# Nanobody substitutions against a DeoR-type HTH protein

The target was a bacterial HTH deoR-type domain-containing protein.

Target sequence: MDMTVWLEYFVEGLTAQLAEVRERGEQAIRRDMLVKEHMLSDRQARALAHILEHGSLTIKDFEGLCPDVNRRSLQRDLKTMVDLGLIVTEGETHQLCYRLAEGN

Starting nanobody, numbered sequentially along the chain: DVQLVESGGGLVQPGGSLRLSCAASGDISSFNEMGWYRQAPGKQRELVATINTRGNTDYADSVKGRFTISRDNAKNTVYLQMNSLRPEDTAVYYCNAAKYDDYDYDTDYWGQGTLVTVSS

Co-folded model of the target and the binder:
């Protein structure tokens, strides 16, 4: 058995796992800084965390994060985040989503 | 196709009460959420209160504890009970009904508005 090939496979797996842990730590720090800087509510912090983890957020995603909150309240939360320059809308009317604004 | 007709506005003294009604031409259970908005002269229209099909409510901070939204599906009507009225509550009040879309492409229906004046 060629131990070099097995060791390369093992190192590649460990490297990928460590990169994932590092990325999650960096996202948590970014989230905490942005939440504090903009004085975001708990609901808005959940939305931001979703965007940082998944790249985007739809209103349906946000309703899933906050199932007992009226859509109008969630839409107001997102509009506040857009007005702060923290997130932007992306996509056409049938595929509207929210992404982190450039420079954050 | 959907018509919303507000009623119950008028002149009232500070500390007084009014009850607004919004009668819908269609079945109000077909809307995901209904609510009341208001617009004072020279100001932007603002959300006052909402109620969804599950009965969950939300209110603007300026009206919490004073205003109560409710719905009566049998009468196809949404109400706004306004107590402890203040001069800053003076505005045209609009009924809103919304049908939601999965991607925030909602359809909004509006009534004609009913004037509420709070003055001594």
């Amino acid at each position: 058995m060629d131990m070099t090939v097995w060791l390369e496979y093992f190192v590649e797996g460990l490297t990928a796992q460590l990169a994932e842990v590092r990325e999650r730590g960096e996202q948590a720090i970014r989230r905490d800084m942005l939440v504090k800087e903009h004085m975001l509510s708990d609901r808005q912090a959940r939305a931001l965390a979703h965007i940082l983890e998944h790249g985007s957020l739809t209103i349906k995603d946000f309703e899933g994060l906050c199932p007992d909150v009226n859509r109008r309240s969630l839409q107001r939360d997102l509009k506040t985040m857009v007005d702060l320059g923290l997130i932007v809308t992306e996509g056409e009317t049938h595929q509207l989503c929210y992404r982190l604004a450039e420079g954050n | 196709d959907v018509q919303l007709v507000e009623s119950g506005g008028g002149l009232v003294q500070p500390g007084g009460s009014l009850r607004l009604s919004c009668a819908a031409s269609g079945d109000i259970s077909s809307f995901n959420e209904m609510g009341w908005y208001r617009q004072a002269p020279g100001k932007q229209r603002e959300l006052v209160a909402t109620i969804n099909t599950r009965g969950n409510t939300d209110y603007a901070d300026s009206v919490k504890g004073r205003f109560t939204i409710s719905r009566d599906n049998a009468k196809n009507t949404v109400y706004l009970q306004m107590n402890s009225l203040r001069p800053e509550d003076t505005a045209v009040y609009y009924c809103n009904a919304a049908k939601y879309d999965d991607y925030d492409y909602d359809t909004d229906y509006w009534g004609q508005g009913t004037l509420v004046t709070v003055s001594s």

All structures and binding outcomes here are in silico predictions, not measurements.

## CDR2 and the tip of CDR3

Mutant 1 was p.Asn56His + p.Tyr103His. In the starting binder, the first reference, Asn56 in CDR2 hydrogen-bonded through its backbone to target Asn70, and Tyr103 in CDR3 lay against target Thr58, His94 and Gln95. Binding was predicted to be about on par with the reference, which was retained. His56 added hydrogen bonds to target Asn70 and the Asp68 backbone, while His103 touched only target His94, bonding to its backbone. Binder Asp58 lost its salt bridge to target Arg76, so gains and losses may have cancelled.

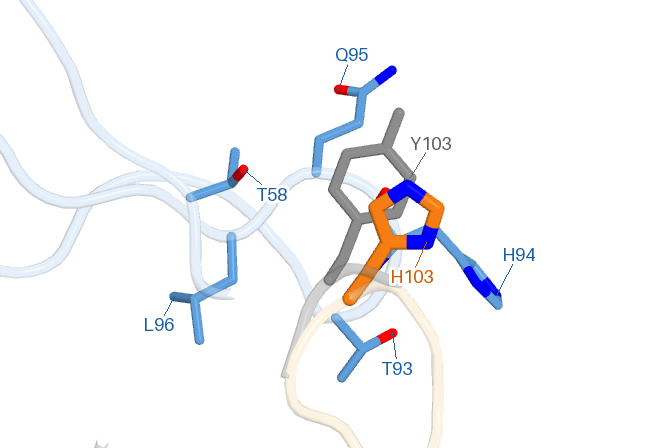
The p.Tyr103His substitution near target Thr58, His94 and Gln95, with the old side chain in gray, the new one in orange and target residues in blue. These views use one predicted model apiece and draw its polar contacts as dashes; the discussion ignores those that don't recur across predictions.

Mutant 2, p.Asn56Gln + p.Tyr103Leu, changed the same residues beside target Asn70 and His94. The pair was computed to be unfavorable for binding and was dropped. The mutant could not be placed reliably, so its contacts were unknown. Leucine may suit the polar surface at target His94 and Gln95 poorly, but Gln56 could equally have been responsible.

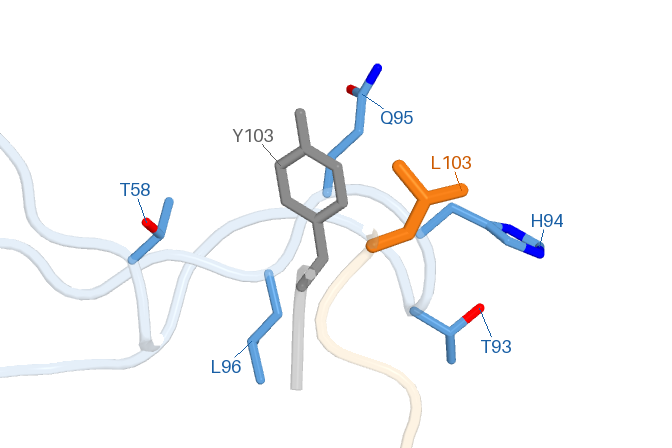
The p.Tyr103Leu substitution, overlaid on the earlier design's pose, beside target Thr58, His94 and Gln95.

Mutant 3 carried p.Glu33Asp + p.Asp104Thr. Glu33 in CDR1 had hydrogen-bonded to target Asn70 and the backbone of Arg71 and Arg72. Asp104 in CDR3 had rested against target Ile59, Gln75 and Leu96, with hydrogen bonds to Gln75 and Tyr98. The modelled grip loosened, and the reference stayed. No dependable pose emerged. Aspartate may be too short to reach the target backbone from position 33, or branched threonine may fit badly at 104.

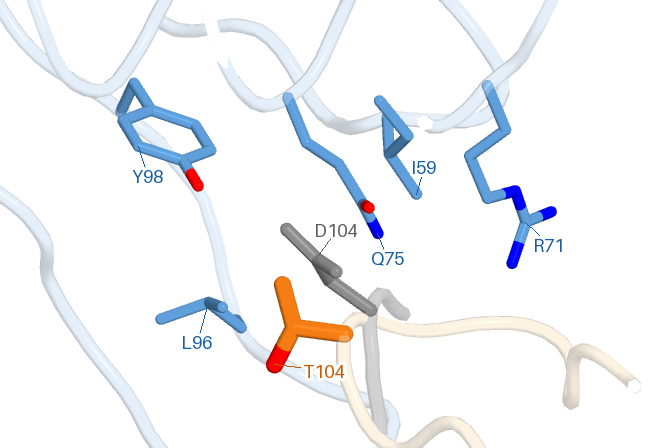
The p.Asp104Thr substitution among target Ile59, Gln75, Leu96 and Tyr98.

Mutant 4 was p.Asp104Gly alone, removing the side chain that bonded to target Gln75 and Tyr98. Of the two designs, the mutant was the better predicted binder, and it became the reference. Gly104 only grazed target Ile59 and Leu96, and binder Glu33 lost its hydrogen bond to target Asn70. However, binder Tyr103 gained a backbone-to-backbone hydrogen bond with target Leu96, and binder Asp106 settled against target Arg71. Glycine probably let the loop fit more closely and avoided burying a charge beside hydrophobic residues.

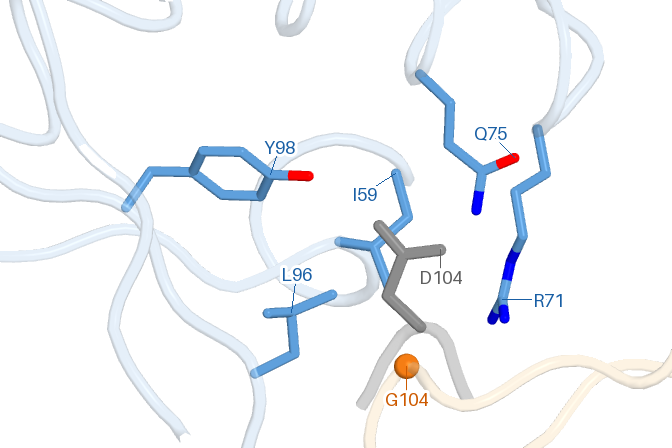
The p.Asp104Gly substitution near target Ile59, Gln75, Leu96 and Tyr98.

## Around target Asn70, Arg71 and Arg72

Mutant 5 combined p.Thr53Arg + p.Asp106Asn. Thr53 in CDR2 had no consistent partner, whereas Asp106 in CDR3 formed salt bridges with target Arg71 and Arg72 and a hydrogen bond with Gln75. Predicted binding was far looser than for the reference, and the mutant was discarded without a trustworthy pose. Both substitutions made the binder more positive opposite an arginine-rich surface, a plausible cause, though their effects could not be separated.

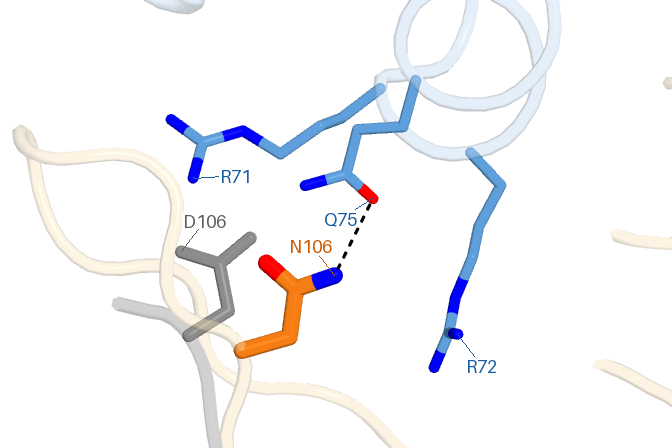
The p.Asp106Asn substitution beside target Arg71, Arg72 and Gln75.

Mutant 6 was p.Asn52Thr + p.Asp58Leu, both in CDR2. Asn52 had hydrogen-bonded to target Asn70, and Asp58 to target Ser73. The combination was predicted to be strongly unfavorable and was not kept. Its position on the target was uncertain. Threonine lacks asparagine's amide and leucine's side chain cannot hydrogen-bond, so either could have disrupted this polar network.

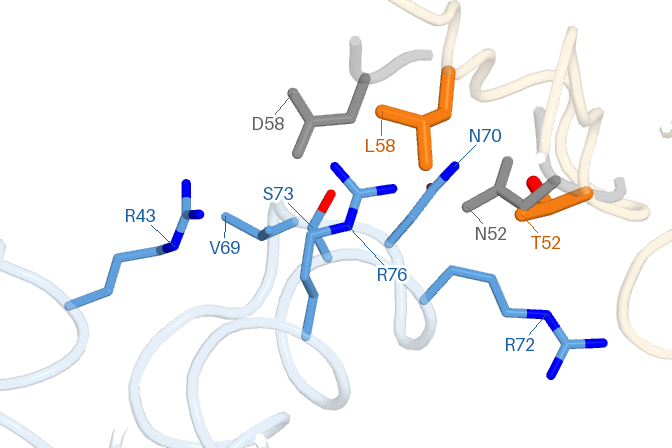
The p.Asn52Thr + p.Asp58Leu substitutions near target Asn70, Arg72, Ser73 and Arg76.

Mutant 7 altered the binder by p.Tyr100Asp, replacing a CDR3 ring that lay against target Arg71. Its computed hold weakened greatly, leaving the reference in place. No credible complex was obtained. An acid near an arginine might look attractive, but the ring probably provided a broad surface for Arg71 that aspartate could not. Nearby target Glu63 may also have repelled the new charge.

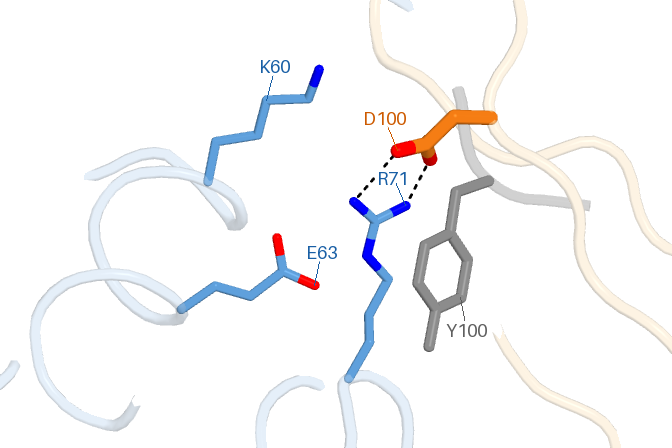
The p.Tyr100Asp substitution near target Lys60, Glu63 and Arg71.

Mutant 8 was p.Glu33Ala. In the reference, Glu33 touched target Asn70 and Arg72 and hydrogen-bonded to the backbone of Arg71 and Arg72. Between the two, the reference was by far the better predicted binder and was kept. The mutant had no reliable pose, but this single substitution showed that Glu33 mattered. Its carboxylate likely capped the exposed backbone NH groups at the start of the target helix, which alanine cannot do and the shorter aspartate of mutant 3 might do poorly.

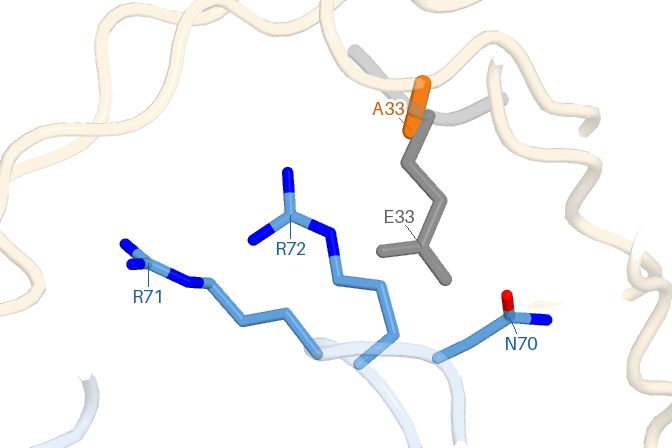
The p.Glu33Ala substitution beside target Asn70, Arg71 and Arg72.

Mutant 9, p.Asp58Trp, replaced the binder residue that touched and hydrogen-bonded to target Ser73. It was expected to bind more loosely than the reference and was set aside. Trp58 leaned on target Arg76 instead. Binder Glu33 regained its bond to target Asn70 but lost those to the Arg71 and Arg72 backbone. The bulky ring apparently shifted the binder off that anchor. Like mutant 6, this was consistent with a preference for a small polar residue at 58.

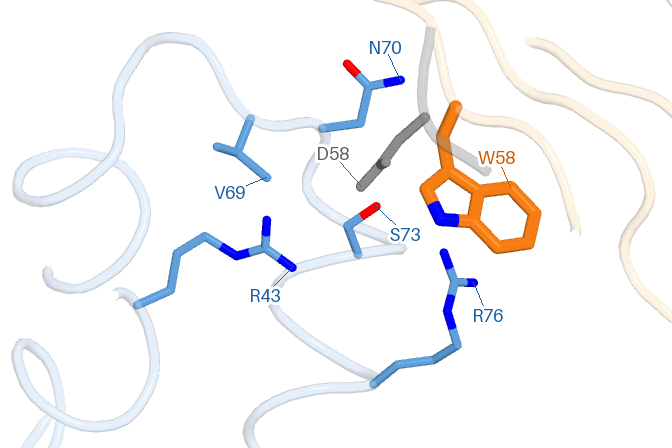
The p.Asp58Trp substitution near target Asn70, Ser73 and Arg76.

Mutant 10 was p.Asp102Phe + p.Asp106Gly in CDR3. Asp102 had formed a salt bridge with target Lys60, and Asp106 had engaged target Arg71, Arg72 and Gln75. The pair was modelled as highly unfavorable for binding and was dropped. No convincing placement was found. Losing acids that faced basic target residues was the likely cause, although neither loss was tested alone.

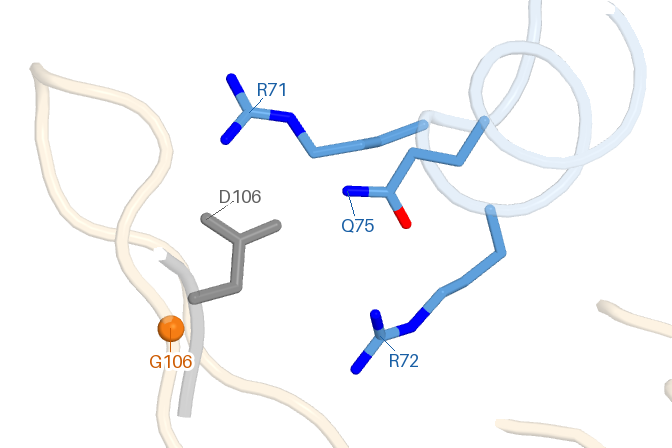
The p.Asp106Gly substitution beside target Arg71, Arg72 and Gln75.

Mutant 11 introduced p.Ala98Val + p.Asp101Leu into CDR3. Ala98 had just brushed target Arg72, and Asp101 had hydrogen-bonded to target Arg71 through its backbone. The predicted grip became much looser, so the reference stood. The pose was unresolved, and the old contacts did not explain the result, since leucine has the same backbone. Either substitution may have changed the loop's shape.

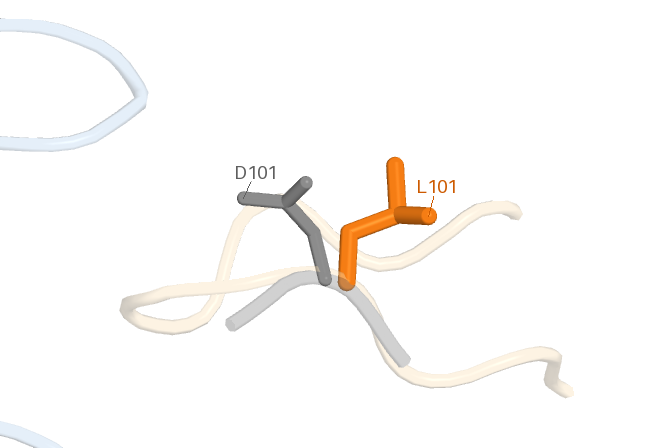
The p.Asp101Leu substitution, with no target residue close enough to be drawn.

## The target's Gly91–Leu96 loop and the Asn70–Arg76 face

Mutant 12 was p.Tyr103Gln. The binder's tyrosine had rested on target His94 and Gln95, its backbone bonded to that of Leu96. Neither mutant nor reference was clearly the better predicted binder, so the reference remained. Gln103 preserved all those contacts, suggesting that the aromatic ring was dispensable here.

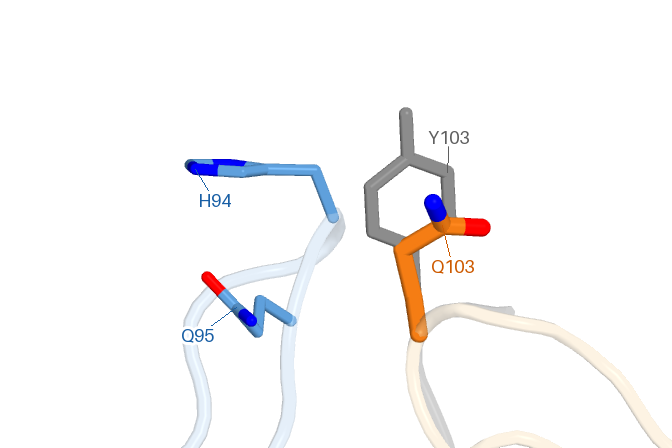
The p.Tyr103Gln substitution beside target His94 and Gln95.

Mutant 13 combined p.Asn56Pro + p.Tyr100Val. Asn56 had made a backbone hydrogen bond to target Asn70, and Tyr100 had lain against target Arg71. Binding was predicted to be far looser, and the reference was unchanged. The mutant could not be positioned with confidence. Valine removed the ring, as the aspartate in mutant 7 had, but proline could also have distorted the CDR2 backbone.

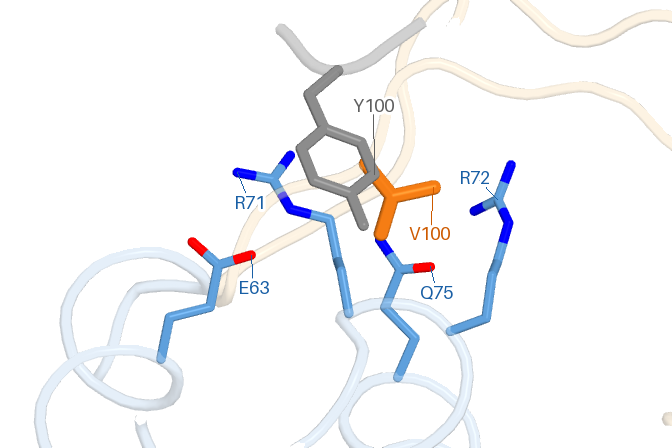
The p.Tyr100Val substitution, overlaid on the earlier design's pose, near target Glu63, Arg71, Arg72 and Gln75.

Mutant 14 was p.Tyr59Gln + p.Tyr103Asn. Binder Tyr59 in CDR2 had only skimmed target Arg76, while Tyr103 contacted target His94, Gln95 and Leu96. The pair was predicted to favor binding and joined Gly104 in the new reference. Gln59 remained marginal. Asn103 kept the tyrosine's contacts and added a hydrogen bond to the target His94 backbone. That bond may have helped, but His103 had made one too in mutant 1 without a net gain, and Gln59 could not be ruled out.

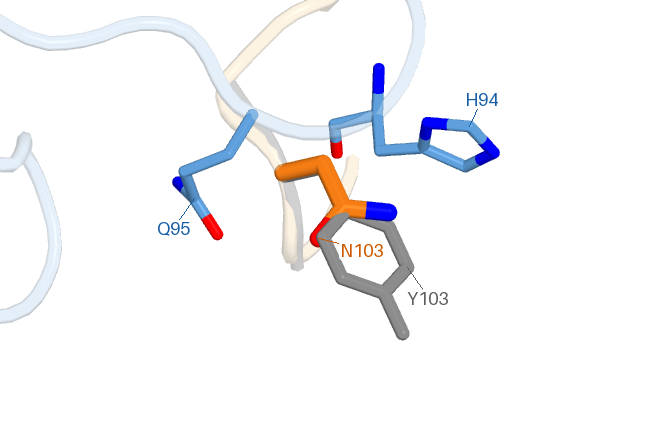
The p.Tyr103Asn substitution beside target His94 and Gln95.

Mutant 15 altered CDR3 by p.Lys99Leu + p.Tyr105His. Lys99 had no lasting target contact, while Tyr105 hydrogen-bonded to the target Glu92 backbone and lay against Gln95 and Leu96. The modelled grip tightened, and this mutant became the reference. Leu99 still had no regular partner. His105 bonded to the backbone of target Gly91 and His94 and touched Glu92 and Leu96. In CDR2, Asn56 gained hydrogen bonds to target Asp68 and Asn70, and Asp58 gained one to the Asn70 backbone while losing its Arg76 salt bridge. The compact imidazole may have fitted the target loop better, and removing lysine's charge may have helped near a basic surface, but neither substitution was isolated.

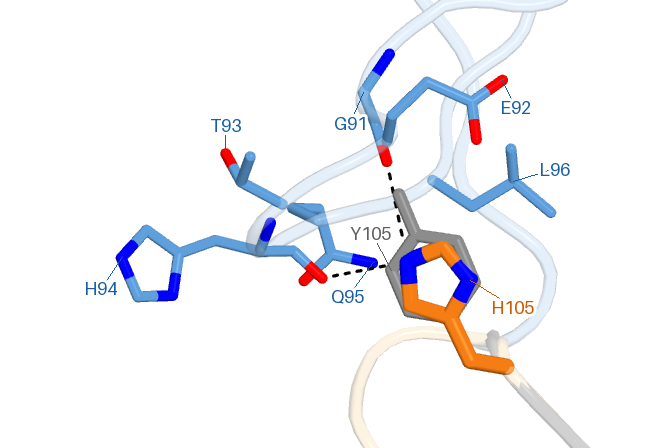
The p.Tyr105His substitution against the target loop from Gly91 to Leu96.

Mutant 16 was p.Thr50Ile + p.Asp106Glu. Thr50 in CDR2 had hydrogen-bonded to target Asn70, and Asp106 had engaged target Arg71, Arg72 and Gln75. Of the two designs, the reference was predicted to bind much better, and it was retained. Ile50 touched target Asn70 and Arg72 without hydrogen bonding, and Glu106 kept only the Arg72 salt bridge. Binder Asn52 and Asn56 also lost side-chain bonds to target Asn70. New contacts, including a salt bridge from binder Arg54 to target Asp68, apparently did not compensate. The lost hydroxyl, the longer acid or both probably upset the interface geometry.

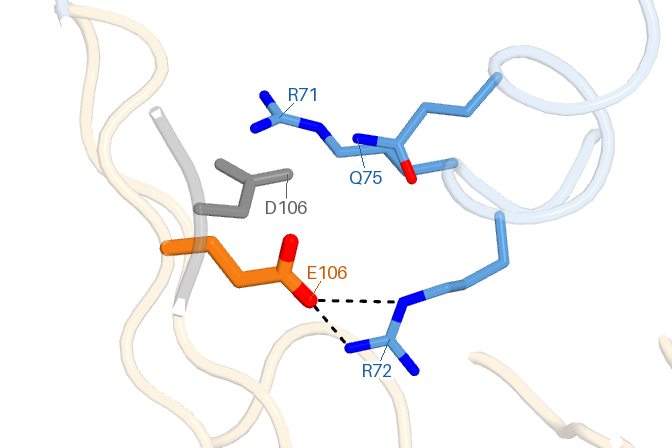
The p.Asp106Glu substitution beside target Arg71, Arg72 and Gln75.

## The whole interface

The best design was mutant 15, carrying p.Tyr59Gln + p.Lys99Leu + p.Tyr103Asn + p.Asp104Gly + p.Tyr105His. It was predicted to bind far better than the starting nanobody, with moderate confidence in the modelled interface.

Final sequence: DVQLVESGGGLVQPGGSLRLSCAASGDISSFNEMGWYRQAPGKQRELVATINTRGNTDQADSVKGRFTISRDNAKNTVYLQMNSLRPEDTAVYYCNAALYDDNGHDTDYWGQGTLVTVSS

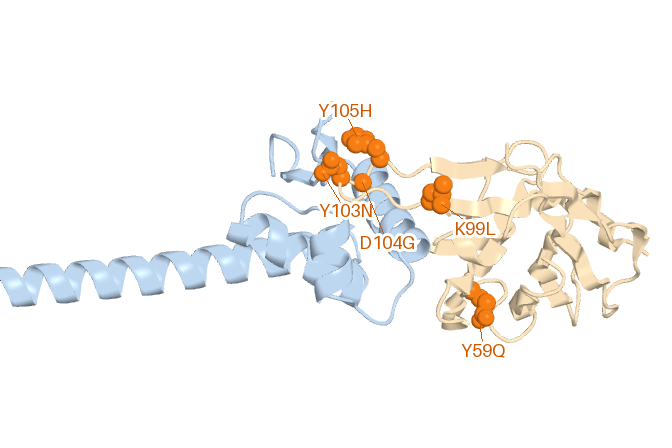
The final complex, with the target in pale blue, the binder in pale orange and the side chains that differ from the start as orange spheres.

The predictions favored a binder that met target Arg71 and Arg72 with Glu33 against their backbone, a Tyr100 ring against Arg71, and acids at 106 and 108. Single substitutions supported Glu33 and Tyr100. Every replacement of Asp106, even glutamate, came with a large predicted loss, though always alongside another substitution. Binder Asp108 was never varied, and Asp102, which paired with target Lys60, was never varied alone.

Around target Asn70 and Ser73, the predictions favored small hydrogen-bonding side chains on the binder: Thr50, Asn52, Asn56 and Asp58. At the CDR3 tip they favored glycine at 104, flanked by compact polar residues, Asn103 and His105, that could bond to the backbone of the target's Gly91–Leu96 loop. The modelled results argued against removing the acids that faced the target's basic residues, losing the ring at 100, or putting hydrophobic or bulky side chains into the polar CDR2 network.